# Designing a minibinder against thioredoxin

The target is a bacterial thioredoxin.

Target sequence: MVITCPSCQAKNAVEAGKLDKEPVCGKCQAKLPMPDAPVELGDSDFDKIVKESKLPVLVDFWAPWCGPCRMMSPILENMAKKYAGKLLVAKLNTDDNPQTPASFGIRGIPTMILFRGGQEASRQVGAVPEAMLEKMVGVA

Starting binder sequence: QDYDPSDEEFRRFVREFYRRQGFEPDEEDIKEMREYRAIYSDISFEEFKELMDRKYEEFRRRQ

Predicted complex (target, then binder):
């Protein structure tokens, strides 16, 4: 995944499995923050990110034309910030990335799937309040 | 057919499109839909509206 250094703005490629190892910026050596906004996933990096992550990964499957999906966006932004370091929040655009949703049998969006240790632990189909999603992931 | 609608025409479409789904869009939602429209810049605005309606209708049907 890519993390922008807050000190020098350099982009750093960091493996999801190394986030707990206090990575530093390759340019200025400043400590890189844990992700505090949803990360973008696609068919090409989904398996790697989900399998390498030491944190639970909450993935939002969405599309731009989907109104209920838009309702989830601020909730996911808030959860990504609120639980930075405890939960990795990610989004996957199903218009651009059809293979991953098909492999998980996704028939409706939004669908949020929680992954633990690279395996699906639970899923929520349809837009829901933040509290229900927090309960599903076990962070509230 | 018009490839580039006025800003007010585009905003009206976006509001009506999302409101049919029970969602009230804000300025960020309109901005993101404009970015999505840009991906389809090779079709007219009328064709884009039809595409959006088709995508929503296909999804709305439950299997």
């Amino acid at each position: 995944m890519v993390i922008t250094c807050p000190s020098c703005q350099a982009k750093n490629a960091v493996e999801a499995g190394k986030l707990d190892k206090e990575p530093v910026c390759g340019k200025c050596q400043a400590k890189l923050p844990m992700p505090d906004a949803p990360v973008e996933l696609g068919d090409s990096d989904f398996d790697k990110i989900v399998k390498e992550s030491k944190l639970p990964v909450l993935v939002d499957f969405w599309a731009p034309w989907c109104g209920p999906c838009r309702m989830m966006s601020p909730i996911l932004e808030n959860m990504a910030k609120k639980y930075a370091g405890k939960l990795l929040v990610a989004k996957l655009n199903t218009d651009d990335n059809p293979q991953t949703p098909a492999s998980f049998g996704i028939r409706g969006i939004p669908t949020m799937i929680l992954f633990r240790g690279g395996q699906e632990a639970s899923r929520q189909v349809g837009a829901v309040p933040e509290a229900m999603l927090e309960k599903m992931v076990g962070v509230a | 057919q018009d490839y580039d609608p006025s800003d007010e025409e585009f905003r009206r479409f976006v509001r009506e499109f999302y409101r049919r789904q029970g969602f009230e869009p804000d300025e960020e939602d309109i901005k993101e839909m404009r970015e999505y429209r840009a991906i389809y810049s090779d079709i007219s605005f009328e064709e884009f509206k039809e595409l959006m309606d088709r995508k929503y209708e296909e999804f709305r049907r439950r299997q």

All structures and binding effects described here were computed, and none was measured.

## Trial 1: F23Y and I39K

F23 lay in a binder loop and I39 in helix 2. The starting design could not be placed reliably on the target, so neither had defined contacts. Introduced together, F23Y and I39K were a predicted improvement for binding, and the variant became the parent, the design on which further mutations were made.

Y23 rested against target G67, R70 and M71, and K39 formed a salt bridge with target D96. An aromatic contact and a charge pair may have helped fix the binder's orientation, though their contributions were not separated.

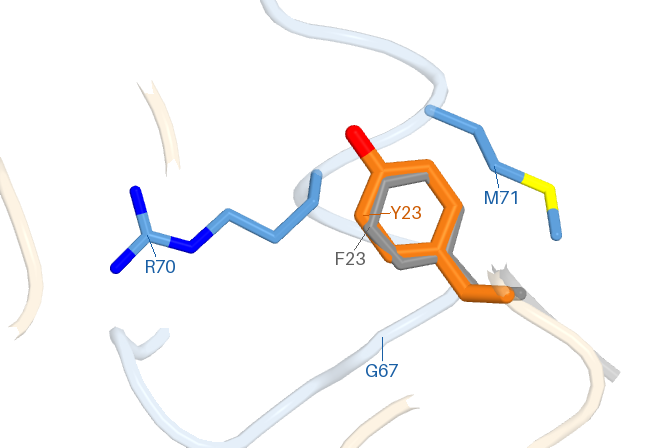
F23Y beside target G67, R70 and M71, with the old side chain in gray, the new one in orange and target residues in blue. These views use one predicted model apiece and draw its polar contacts as dashes; the discussion ignores those that don't recur across predictions.

## Trial 2: F17L and K55R

Binder F17 in helix 1 and K55 in helix 3 both touched target W65, and K55 also made a salt bridge with target D95. With F17L and K55R, the binder was expected to bind less tightly, and the parent was kept.

The variant had no dependable placement. Leucine lacks phenylalanine's flat ring, and arginine holds its charge in a bulkier group than lysine, so either could have disturbed the fit around W65.

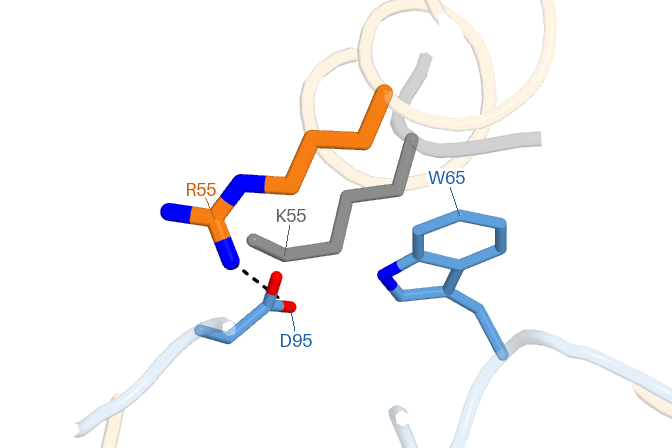
K55R with target W65 and D95.

## Trial 3: D29P and F59K

Binder D29 in helix 2 grazed target R70, while F59 in helix 3 lay against target W65. Checked in silico, D29P with F59K looked like a wash and was not carried forward.

P29 leaned on R70, K59 reached target W65, P68 and I109, and binder Y36 gained contact with W65. Lysine's long hydrocarbon stem may have partly replaced the ring, but the added contacts brought no predicted advantage.

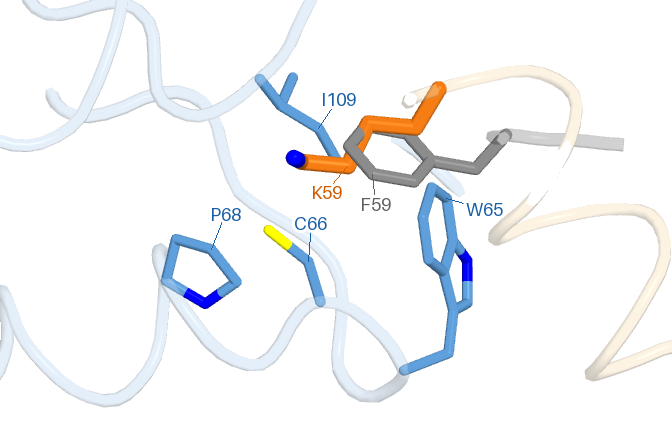
F59K with target W65, C66, P68 and I109.

## Trial 4: D29E and Y36H

Binder D29 only brushed target R70. Y36, also in helix 2, touched target P64 and hydrogen-bonded to target D95. Given D29E and Y36H, the variant was expected to fall short of the parent in binding, and it was dropped.

E29 lay against R70, while H36 touched P64 and D95 and kept the hydrogen bond. These contacts did not explain the decline.

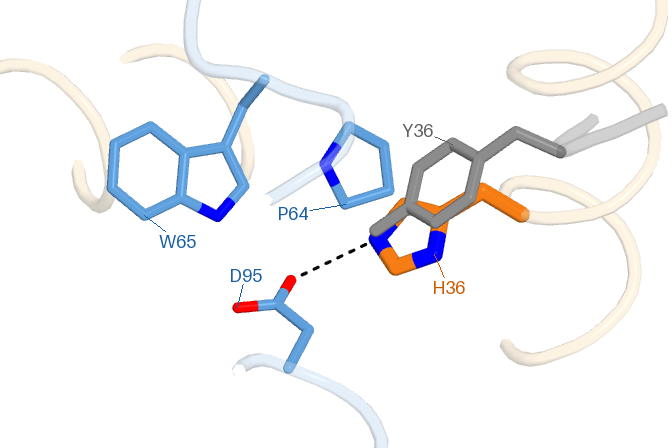
Y36H with target P64, W65 and D95.

## Trial 5: F59Y and R61P

Binder F59 rested on target W65, and R61, in the loop after helix 3, had no lasting target contact. After F59Y and R61P, predicted binding improved over the parent, and both were kept.

Y59 retained W65, touched target I109 and formed a backbone-to-backbone hydrogen bond with it. P61 met target I109 and G126. Elsewhere, binder Y18 and M33 gained W65, and Q21 gained target P68. The backbone bond did not involve tyrosine's hydroxyl, so proline may have helped by stiffening the tail, although neither mutation was tested alone.

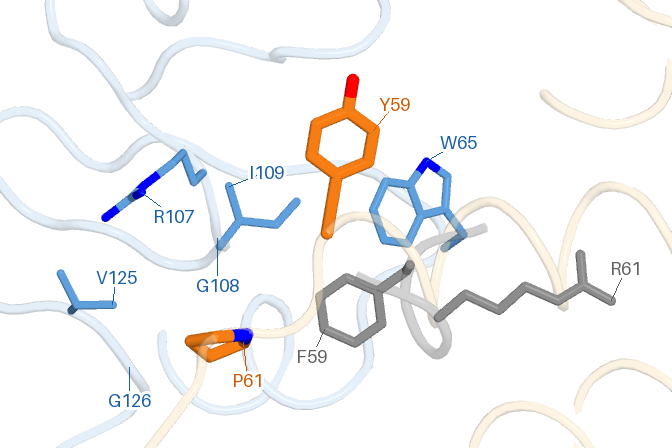
F59Y and R61P with target W65, R107, G108, I109, V125 and G126.

## Trial 6: K49R and R60F

Binder K49 in helix 3 made no steady target contact, and R60 in the tail skimmed target G108. The computed outcome of K49R and R60F was a gain in binding, making this variant the parent.

R49 stayed off the target, whereas F60 settled against target W65. Binder Y59 gained target T94, I106 and G108. In exchange, binder Y18 lost its hydrogen bond to the target P64 backbone and its packing against target R70, and Q21 lost its packing against target G67. Another ring against the tryptophan was a plausible, though not isolated, source of the gain.

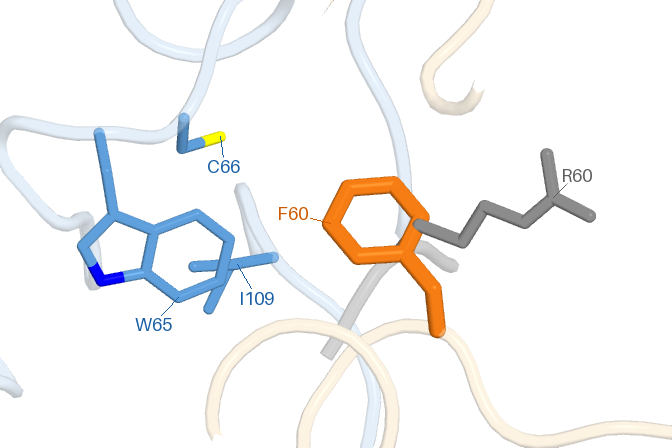
R60F with target W65, C66 and I109.

## Trial 7: D29L and Y59F

Binder D29 now formed a salt bridge with target R70, and Y59 touched target W65, T94 and the I106 to I109 loop. Introduced into this binder, D29L and Y59F were a large predicted setback for binding and were discarded.

L29 touched R70 without pairing with its charge, and F59 lost T94 and I106. Binder Y18 traded a hydrogen bond to R70 for one to the target P64 backbone, E32 lost its packing against R70, and M33 left W65. A bulky nonpolar group beside the arginine may have shifted the interface, but the missing hydroxyl could not be ruled out.

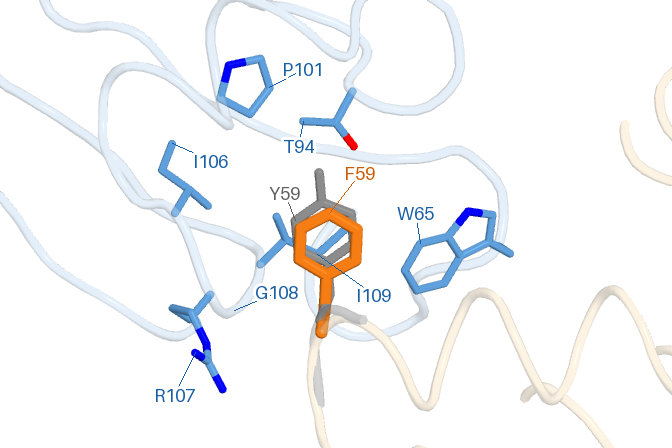
Y59F with target W65, T94, P101, I106, R107, G108 and I109.

## Trial 8: F17V and K55P

Binder F17 and K55 still touched target W65, with K55 also paired to target D95. With F17V and K55P, the binder was expected to bind far less tightly, so the parent stood.

As in trial 2, no reliable arrangement emerged. Valine offers much less surface than phenylalanine, while proline removes the charge and tends to break helices. Both could have undermined the surface holding W65.

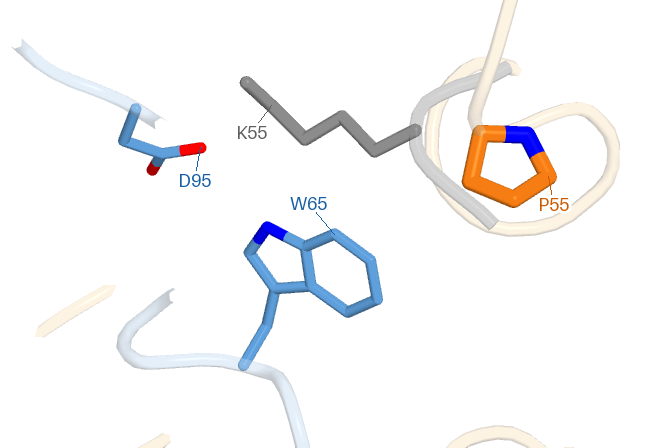
K55P, with the variant laid onto the parent's pose, beside target W65 and D95.

## Trial 9: V14A and E32A

Binder V14 in helix 1 had no persistent target contact, while E32 in helix 2 lay against target R70 and formed a salt bridge with it. Checked in silico, V14A with E32A looked like an upgrade, and it became the parent.

A14 remained off the target, and A32 only grazed R70. Binder Q21 gained packing against target W65, while Y18 lost both W65 and its hydrogen bond to R70. The contacts offered no clear explanation. Alanine favors helices and may have steadied the fold, and the E32 salt bridge appeared dispensable.

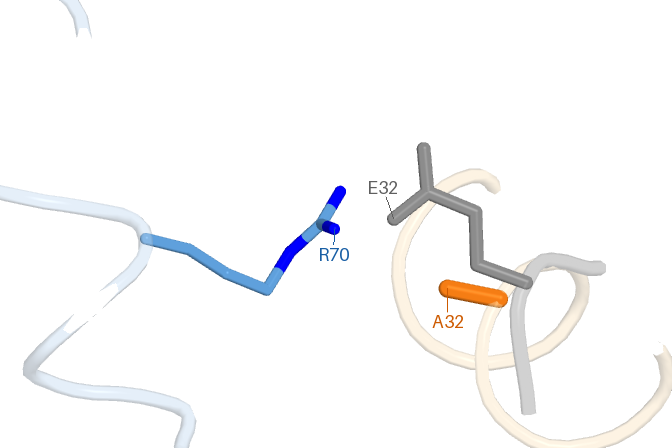
E32A with target R70.

## Trial 10: K31E and F45W

Neither binder K31 in helix 2 nor F45 in helix 3 touched the target consistently. Given K31E and F45W, the variant was expected to roughly equal the parent in binding, and it was not adopted.

E31 and W45 also stayed clear of the target, which probably explained why a charge reversal and a larger ring mattered so little.

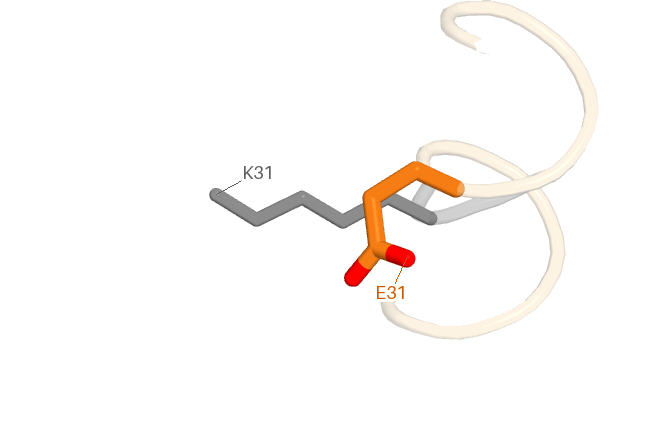
K31E, with no target residue close enough to be drawn.

## Trial 11: Y40K and M52I

Binder Y40 in helix 2 brushed target D95, and M52 in helix 3 rested against target W65. After Y40K and M52I, predicted binding deteriorated sharply, and both were rejected.

K40 formed no lasting contact, despite the nearby aspartate, and I52 still touched W65. Binder Y18 gained contacts with target P64, W65 and R70, but Q21 lost its packing against W65, Y23 lost target P68, and Y59 lost target T94. Branched isoleucine may have fitted less well than flexible methionine, or the Y40 ring may have supported the fold.

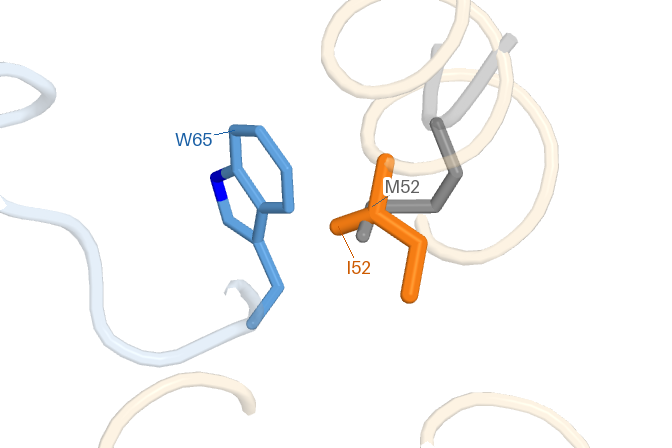
M52I with target W65.

## Trial 12: Y36W and E58D

Binder Y36 touched target P64, W65 and D95 and hydrogen-bonded to D95. E58 in helix 3 skimmed target R107. The computed outcome of Y36W and E58D was a loss of binding, leaving the parent in place.

W36 kept the same neighbors without the hydrogen bond, and D58 still skimmed R107. Binder K55 gained packing against D95 and F60 against target I109, while Q21 lost its packing against W65. Histidine had kept the bond in trial 4, which also declined, so tyrosine's shape may have mattered alongside its hydroxyl. Both trials carried a second mutation, however.

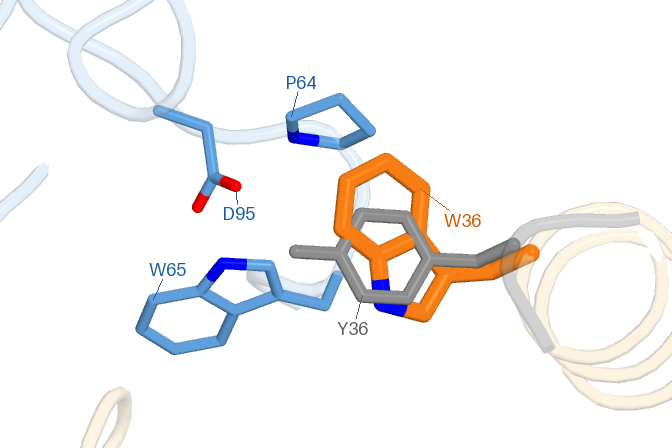
Y36W with target P64, W65 and D95.

## Trial 13: D29E and E58D

Binder D29 was paired with target R70, and E58 lay at the edge of target R107. Introduced together, D29E and E58D were a predicted setback for binding and were not kept.

E29 preserved the salt bridge and added packing against R70, while D58 still just reached R107. The contacts left the loss unexplained. Aspartate's weaker preference for helices could have mattered at position 58. Each mutation had also appeared in an earlier decline, so those trials could not be blamed on position 36 alone.

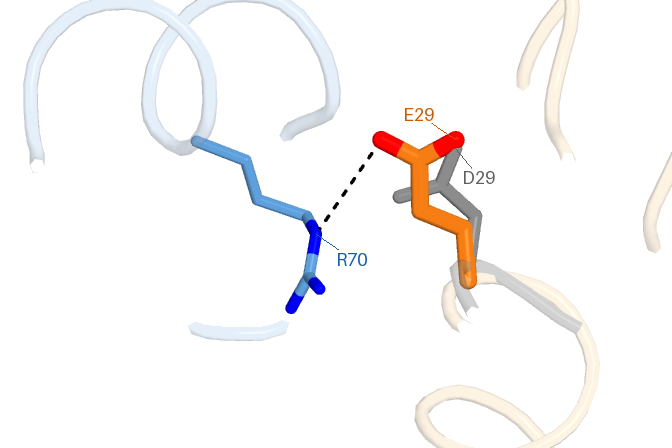
D29E with target R70.

## Trial 14: D29S and Y59F

Binder D29 held its salt bridge with target R70, and Y59 touched target W65, T94, I106, G108 and I109. With D29S and Y59F, the binder was expected to bind about as tightly, and the parent was retained.

S29 touched R70, and F59 kept all of tyrosine's neighbors and added target R107. Neither the salt bridge nor the hydroxyl seemed essential. This made leucine the likelier cause of the loss in trial 7, although the parents differed.

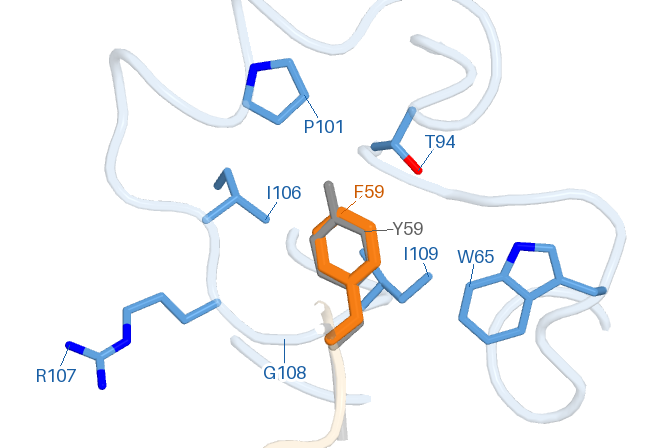
Y59F with target W65, T94, P101, I106, R107, G108 and I109.

## Trial 15: M52N and Y56F

In binder helix 3, M52 lay against target W65 and Y56 grazed it. Checked in silico, M52N with Y56F looked like a downgrade and was set aside.

N52 made only marginal contact with W65, as did F56, and binder A32 moved against target R70. Short, polar asparagine probably covered the tryptophan less well than methionine, though Y56F may have contributed.

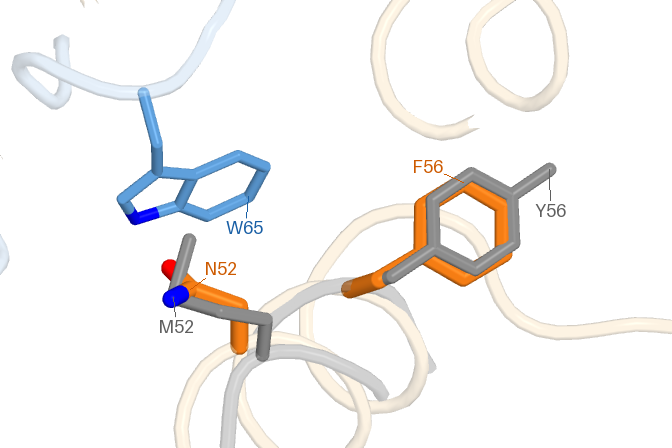
M52N and Y56F with target W65.

## Trial 16: F17R and M52I

Binder F17 and M52 both bordered target W65. Given F17R and M52I, the variant was expected to fall far short of the parent in binding, and it was discarded.

It could not be positioned reliably on the target. Arginine put a charge where a nonpolar ring had been, and isoleucine repeated a change from the steep decline in trial 11. Every variant that replaced F17 had lost a defined placement, suggesting that this ring was an anchor, although it was never changed alone.

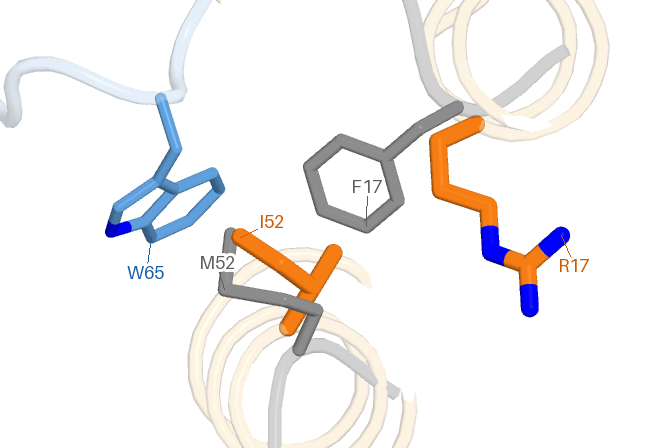
M52I and F17R with target W65.

## Trial 17: A32E and Y59V

Binder A32 brushed target R70, while Y59 spanned target W65, T94, I106, G108 and I109. After A32E and Y59V, predicted binding deteriorated greatly, and the parent stood.

E32 touched R70 without regaining its salt bridge. V59 kept W65, G108 and I109 and made a backbone-to-backbone hydrogen bond with G108, but lost T94 and I106. Binder F60 gained G108 and I109. Valine was probably too short for a site that had accepted tyrosine, phenylalanine and lysine, though undoing E32A may also have hurt.

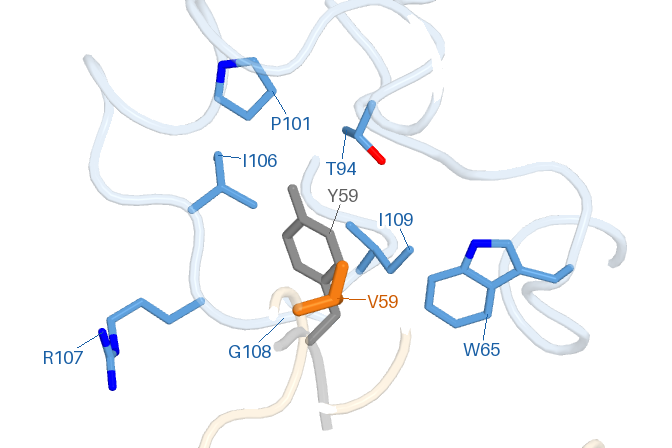
Y59V with target W65, T94, P101, I106, R107, G108 and I109.

## The final design

The best design came from trial 9 and carried V14A, F23Y, E32A, I39K, K49R, F59Y, R60F and R61P. It had a confidently modelled interface and was predicted to bind far better than the start.

Final binder sequence: QDYDPSDEEFRRFAREFYRRQGYEPDEEDIKAMREYRAKYSDISFEEFRELMDRKYEEYFPRQ

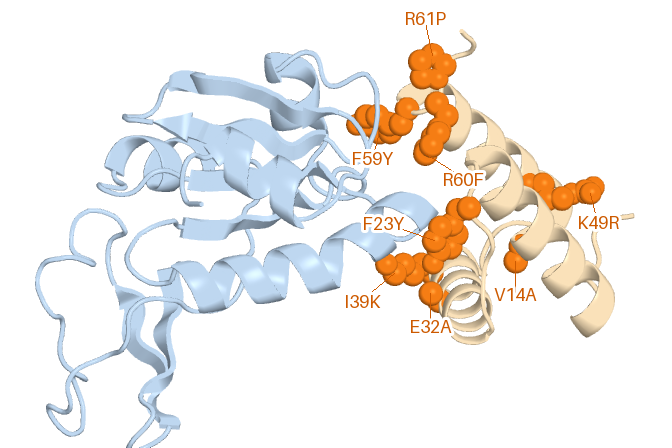
The whole final complex, with the target in pale blue, the binder in pale orange and side chains that differ from the start as orange spheres.

## What this target wants from a binder

The predictions favored enclosing target W65 with binder F17, Q21, M33, Y36, M52, K55, Y59 and F60. The preferred side chains were aromatic rings at 17 and 60, flexible methionine at 52, and a long side chain at 59, where tyrosine or phenylalanine could reach target T94 and I106.

Around this center, the favored design used binder Y36 and K55 to meet target D95 with a hydrogen bond and a salt bridge. Binder Q21 hydrogen-bonded to the target backbone at W65 and G67, Y18 covered G67, and Y23 covered target G67, P68 and M71. Salt bridges to target R70 appeared optional, with aspartate or serine acceptable at binder position 29 and alanine at 32.

The predictions argued against replacing binder F17, Y36 or K55, against branched or short polar residues at 52, and against valine at 59, leucine or glutamate at 29 and aspartate at 58. Because mutations came in pairs, these preferences remained inferences.